Researcher: A tryptophan in a loop, near a helix carrying two glutamates, marks this site on a cysteine methyltransferase from Actinomycetes.

The target sequence is: MDEEYAEAVLDVVEHVPPGRATTYGTVAEVLRERLGRGGPRMVGQVMARSGGAVPWWRVVDASGRPPAAHRTRALALLRAEGCPLTSHDDDARVVLRRAIWWPDDDGPADVGPGVGAPGGDLSGAGAGGS

The starting minibinder, 63 residues long, is: QKIPDEVLYLALRFIFPEYKDYSDDELKAILSEMSERQKRRLFASAYYGGDKGKKIFGKYLNA

Predicted complex (target, then binder):
């Protein structure tokens, strides 16, 4: 096992704030920037083996879907944190335009990010849910 | 590392379905607020986002 890679993956995930999310592709790209190696499959393997101590439910796929093996639990955790979701059911996905968080990149506002969290920024509600 | 703007427009629409009806000018404005690091991470999220992402984005990189 590549312990340096695993520790770096868990470090990135540990810093994802409540109510926000990142993607496996984003984490993998951060690891390529830091360590020059790896990809989303390696990130997924680390999360499956060692992710229990970090906020693993905040790492989703490109469609905003949480880990399939723990989907119901992940959605419950995301809802408890106020993370914007596309629906109330188990087919819900994270609304990445509002929730996506960019590790190590504090630029101004995110790309359509979680600004306008609850209430005020759901003007397009239901229309573009992926 | 120079991802064409047109490819980033597709990645924005793929990752953020709320942008599917945005014009290229509106998407250009969104890209202007993103760092180059964020653009690479956006593309990585789209390309590595499963079979759909590879189908859409593979033809722009693996031609």
């Amino acid at each position: 096992m590549d312990e340096e890679y695993a520790e770096a993956v868990l470090d990135v995930v540990e810093h994802v704030p409540p109510g926000r999310a990142t993607t496996y592709g984003t984490v993998a790209e951060v690891l390529r920037e830091r360590l020059g190696r790896g990809g989303p499959r390696m990130v997924g393997q680390v999360m499956a083996r060692s992710g229990g101590a970090v906020p693993w439910w905040r790492v989703v796929d490109a469609s905003g879907r949480p880990p399939a093996a723990h989907r119901t639990r992940a959605l419950a955790l995301l809802r408890a944190e106020g993370c914007p979701l596309t629906s109330h059911d188990d087919d819900a996905r994270v609304v990445l335009r509002r929730a996506i968080w960019w590790p190590d990149d504090d630029g101004p506002a995110d790309v359509g990010p979680g600004v306008g969290a609850p209430g005020g920024d759901l003007s397009g509600a239901g229309a573009g849910g992926s | 590392q120079k991802i064409p703007d047109e490819v980033l427009y597709l990645a924005l629409r793929f990752i953020f379905p709320e942008y599917k009806d945005y014009s290229d000018d509106e998407l250009k404005a969104i890209l202007s607020e993103m760092s180059e690091r964020q653009k690479r991470r956006l593309f990585a999220s789209a390309y590595y986002g499963g079979d759909k992402g590879k189908k859409i984005f593979g033809k722009y990189l693996n031609a």

Modeller: That tryptophan is the target's W102, and the glutamates are its E29 and E33. All structures and binding outcomes here are computed, not measured.

Researcher: Each replacement is in the binder, and each mutant is compared with the running best. Does R41L make the association less stable?

Modeller: No, it is predicted to become far more stable. In binder helix 3, arginine lies against target T26, E29, V30 and W102, forms a salt bridge with E33 and hydrogen-bonds to the P103 backbone. Leucine keeps only T26, E29 and W102, and the binder shifts. A compact hydrophobic side chain may suit the tryptophan's surroundings better. R41L is carried forward.

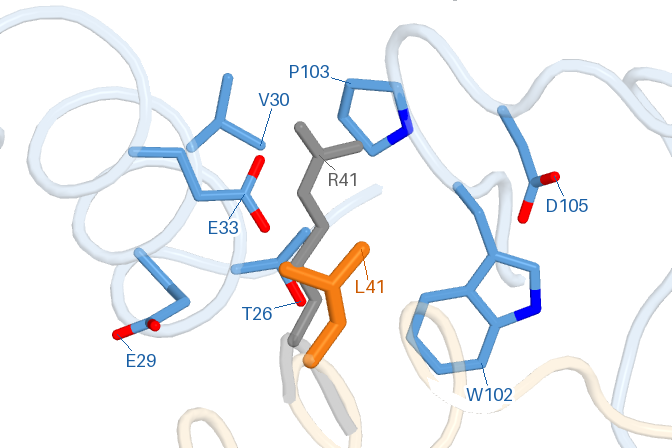
R41L, with the old side chain gray, the new one orange and target residues, including T26, E29 and W102, blue. Throughout, dashed lines are the polar contacts of just the one model drawn; the text goes by what most predictions agree on, which may be fewer bonds.

Researcher: In what direction, if any, would I15F+R40N move binding?

Modeller: Sharply downward, by prediction. In helix 1, phenylalanine extends position 15's contacts from target A62 to T23, L96 and I100, while in helix 3 asparagine loses the salt bridge to target E33. The binder moves, and either replacement could be responsible.

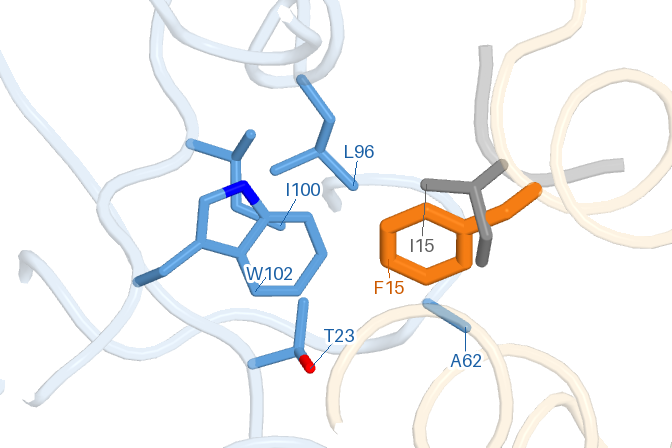
I15F beside target T23, A62, L96 and I100.

Researcher: Does I15L+E18D improve recognition of the target?

Modeller: No, predicted recognition worsens. Leucine still meets target A62, and the loop aspartate forms a salt bridge with target R97, where glutamate simply rested. The binder repositions, but these contacts don't explain the decline.

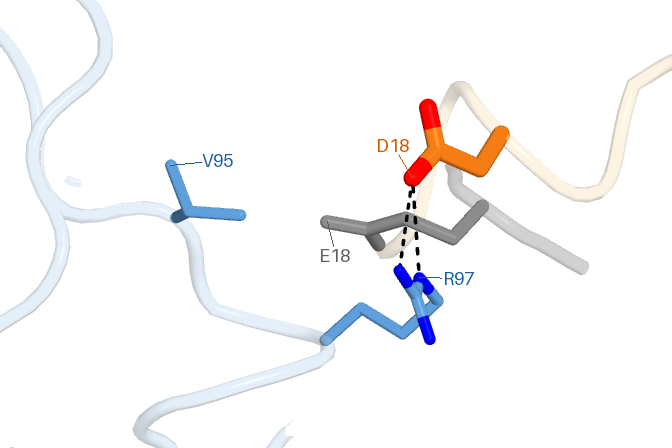
E18D beside target V95 and R97.

Researcher: Does I15V make the association less stable?

Modeller: Yes, modelled stability falls. Valine touches target L96 instead of A62, which binder F14 now meets. Isoleucine's size and shape may fit this spot better.

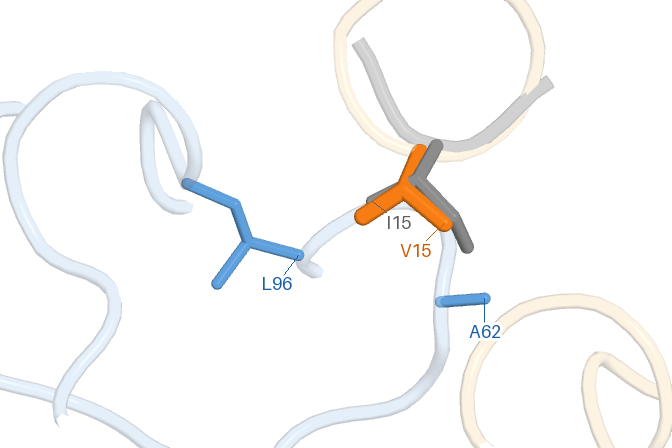
I15V beside target A62 and L96.

Researcher: Which way, if any, would L12I move binding?

Modeller: Predicted binding stays about where it is. This helix 1 leucine only grazes target P113, and isoleucine has no lasting contact, so there seems little to lose, although the binder shifts. The running best keeps L12.

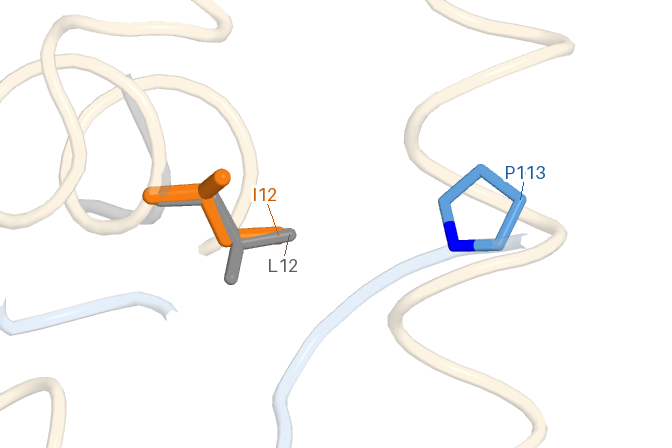
L12I with target P113.

Researcher: Does I30Q+L61K confer improved recognition?

Modeller: Yes, predicted recognition improves. Glutamine in helix 2 gives up isoleucine's contact with target P113. Loop position 61, previously without a steady partner, now puts a positive charge near target R32, which is also positive. Neither obviously helps, though the binder resettles and its S45 gains a hydrogen bond to the target's T26 backbone. Both replacements are carried forward, with the credit unresolved.

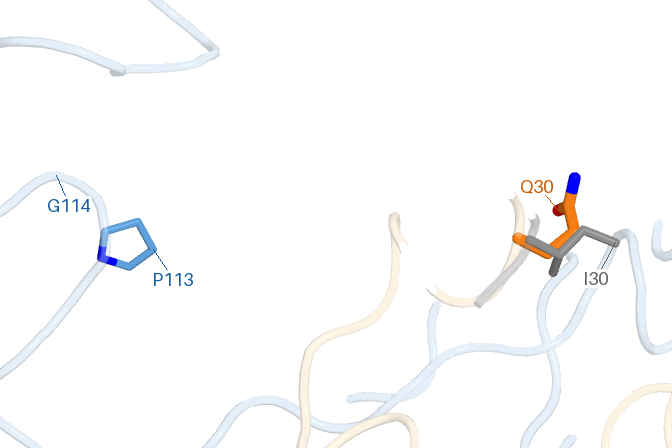
I30Q with target P113 and G114.

Researcher: Does F16I+R37K destabilize the association?

Modeller: Yes, greatly, according to the prediction. The binder's loop residue F16 rests on target L96, R97 and I100. Its R37, in helix 3, forms salt bridges with target E33 and D105 and hydrogen bonds to the backbone of P103 and D104. The mutant cannot be placed reliably, so its contacts are unknown.

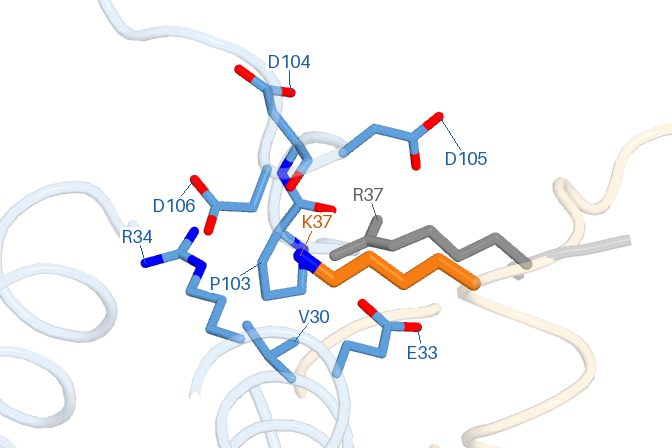
R37K laid onto the earlier pose, near target E33, P103, D104 and D105.

Researcher: In what direction would R37S alone move binding?

Modeller: Steeply downward in the prediction, with no dependable placement. Serine is short and neutral, so it presumably cannot link the target's acidic side chains and loop backbone as arginine's guanidinium group does.

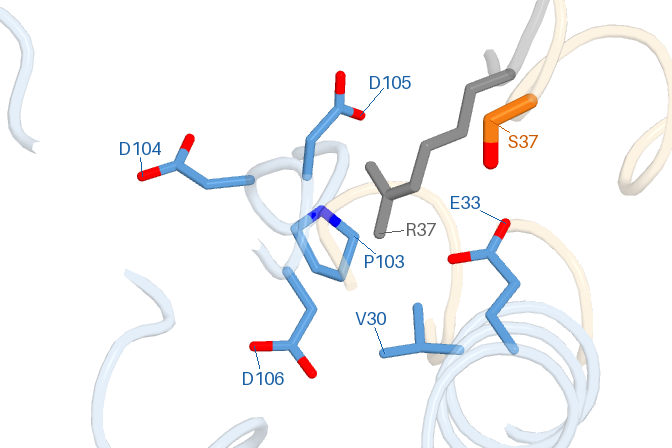
R37S laid onto the earlier pose, near target E33, P103, D104 and D105.

Researcher: Does Y48H improve recognition?

Modeller: No, computed recognition is far worse. Both rings, in helix 3, lie against target G25 and P40, so the contacts alone don't explain it. The binder shifts, and perhaps the smaller, more polar histidine covers that surface less well.

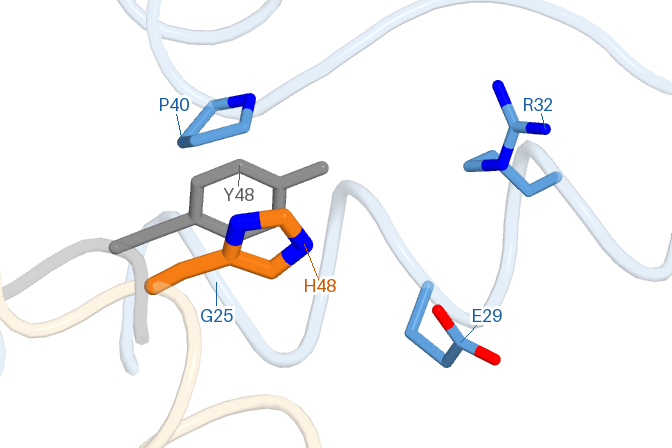
Y48H beside target G25 and P40.

Researcher: Does Q38W make the complex less stable?

Modeller: Yes, it is predicted to be far less stable. Glutamine in helix 3 sits against target W102, whereas the mutant has no trustworthy arrangement. A second tryptophan may be too bulky here.

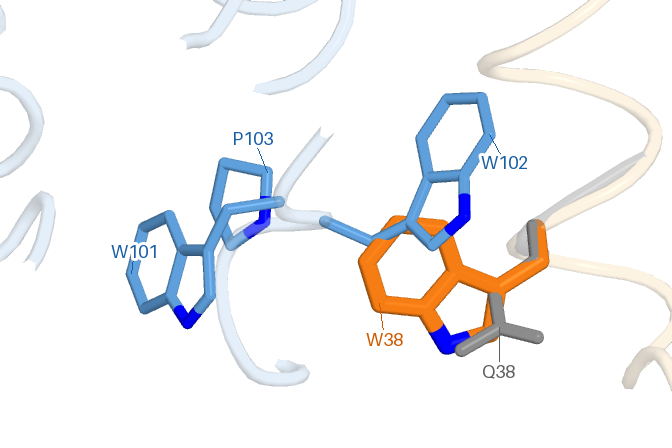
Q38W laid onto the earlier pose, near target W101, W102 and P103.

Researcher: Where would F16H take binding?

Modeller: Far downward, as modelled, leaving the binder's position uncertain. Histidine keeps a ring, but a polar one, probably a poor substitute for phenylalanine against target L96, I100 and the carbon chain of R97.

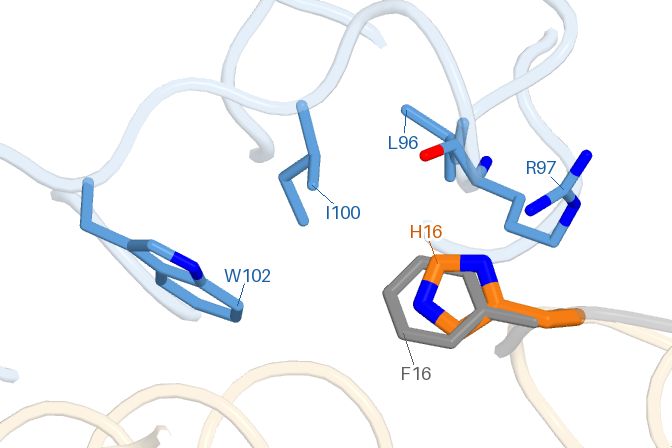
F16H laid onto the earlier pose, near target L96, R97 and I100.

Researcher: Does F16L+M34F confer better recognition?

Modeller: No, predicted recognition worsens greatly, and no reliable arrangement emerges. Leucine may underfill the patch that F16 covers, while phenylalanine adds bulk in a loop where methionine only brushes target W102. Their effects cannot be separated.

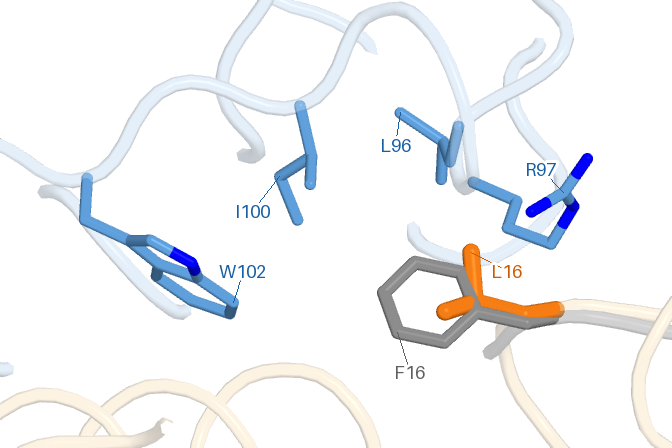
F16L laid onto the earlier pose, near target L96, R97, I100 and W102.

Researcher: Does R40V make the association less stable?

Modeller: Yes, expected stability drops. Valine touches target E29 but loses the salt bridge to E33, and binder R37 stops packing against E33 too. This acidic stretch seems to prefer a long, positive partner.

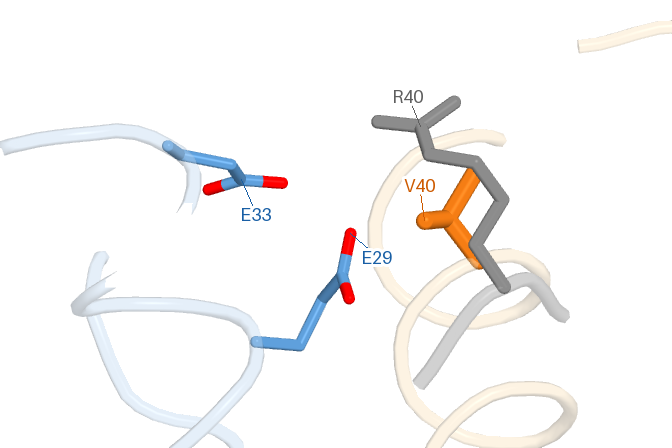
R40V beside target E29 and E33.

Researcher: In what direction, if any, would S45A move binding?

Modeller: Upward, by prediction. Serine in helix 3 hydrogen-bonds to target T23 and T26, whereas alanine only skims those two, G25 and A62. Binder Q38 also gains a hydrogen bond to target D105. Serine's bonds may not repay the cost of taking its hydroxyl out of water, and alanine favors helices. S45A joins the running best.

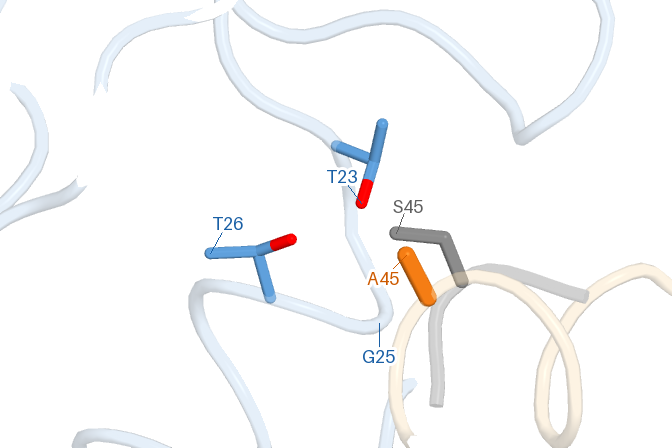
S45A beside target T23, G25 and T26.

Researcher: Does L41R+A45G improve recognition?

Modeller: No, modelled recognition is far worse, and the mutant's placement is unresolved. It removes the leucine lying against target T26, E29 and W102, reversing an earlier gain. Glycine may also loosen helix 3, but its share is unknown.

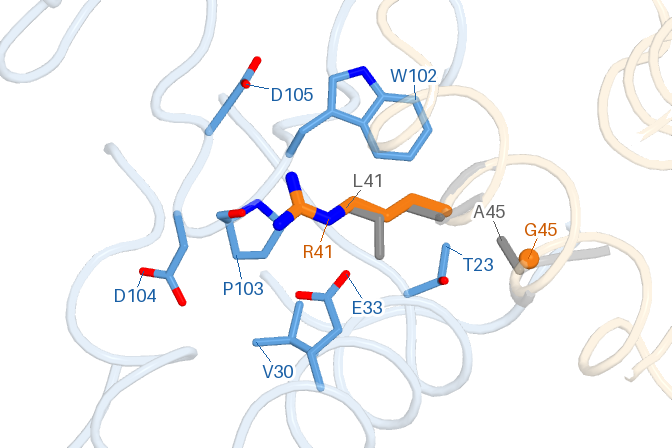
L41R+A45G laid onto the earlier pose, near target T23, V30, E33 and W102.

Researcher: Does Q38K destabilize the complex?

Modeller: Yes, predicted stability declines. Lysine stays against target W102 but trades the hydrogen bond to D105 for salt bridges with D106 and D110. Exposed charge pairs may be worth less than glutamine's fit.

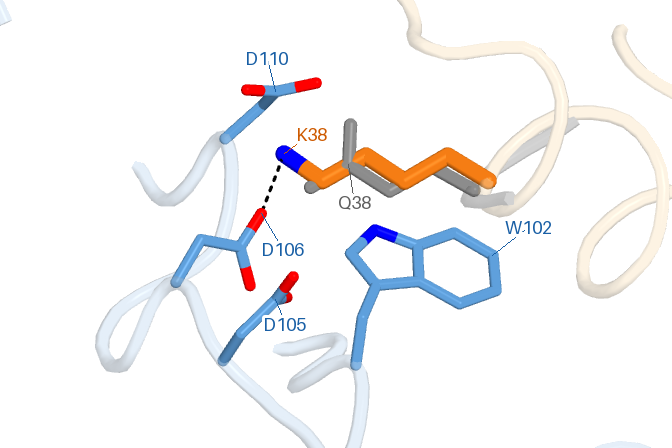
Q38K beside target W102, D105, D106 and D110.

Researcher: Which way would L41N move binding?

Modeller: Sharply downward in the prediction, with no credible placement. Asparagine is near leucine's size but polar, which suggests that the surface formed by target T26, E29 and W102 rewards hydrophobicity as well as compactness.

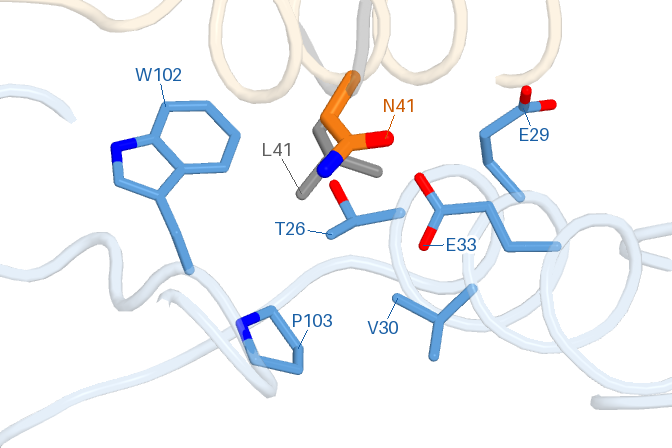
L41N laid onto the earlier pose, near target T26, E29 and W102.

Researcher: Does E18I confer improved recognition?

Modeller: No, predicted recognition is much worse. The loop glutamate lies against target R97, while the mutant's contacts cannot be assigned. Losing a negative charge beside arginine may matter, although the earlier mutant containing E18D keeps that charge and also declines.

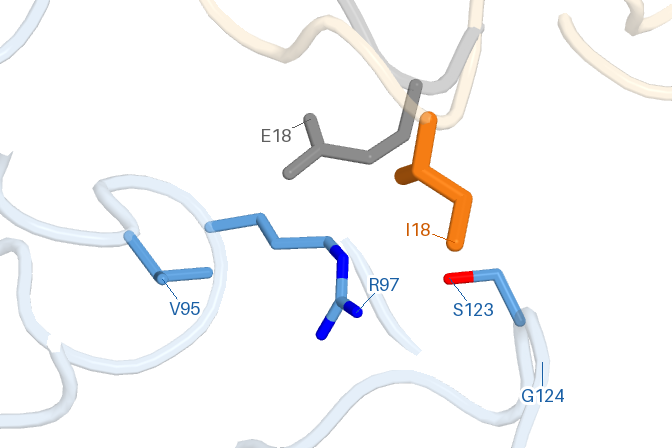
E18I laid onto the earlier pose, near target V95 and R97.

Researcher: Which design comes out best overall?

Modeller: The one carrying I30Q+R41L+S45A+L61K, which has a confidently modelled interface and is predicted to bind far better than the start.

Its sequence is: QKIPDEVLYLALRFIFPEYKDYSDDELKAQLSEMSERQKRLLFAAAYYGGDKGKKIFGKYKNA

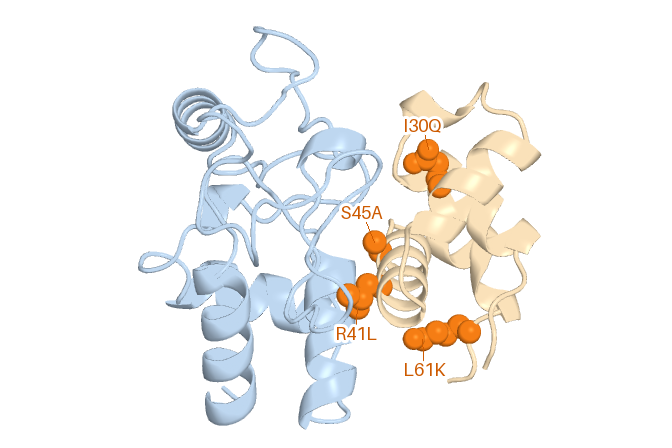
The final complex, with the target pale blue, the binder pale orange and the side chains of I30Q+R41L+S45A+L61K as orange spheres.

Researcher: What does this target want from a binder?

Modeller: The predictions favor a helix that brings L41, L42 and Q38 against target W102, with the glutamine also hydrogen-bonding to D105. Binder arginines at 37 and 40 pair with target E33, and R37 also reaches the P103 backbone. Further along that helix, they favor alanine at 45 and tyrosine at 48, the latter over target G25 and P40.

A second patch sets binder I15 and F16 against target A62, L96 and I100, with binder F16, E18 and Y19 around target R97. Binder Q30 and K61 are supported only as a pair, with K61 ending up in a salt bridge to target E29, though still near R32.

The predictions argue against polar side chains at binder positions 16 and 41, short neutral ones at 37 and 40, valine at 15, isoleucine at 18, tryptophan or lysine at 38, and histidine at 48. They also caution against choosing a side chain just because it adds a hydrogen bond or salt bridge: at 41 and 45, they favor nonpolar residues that give those up.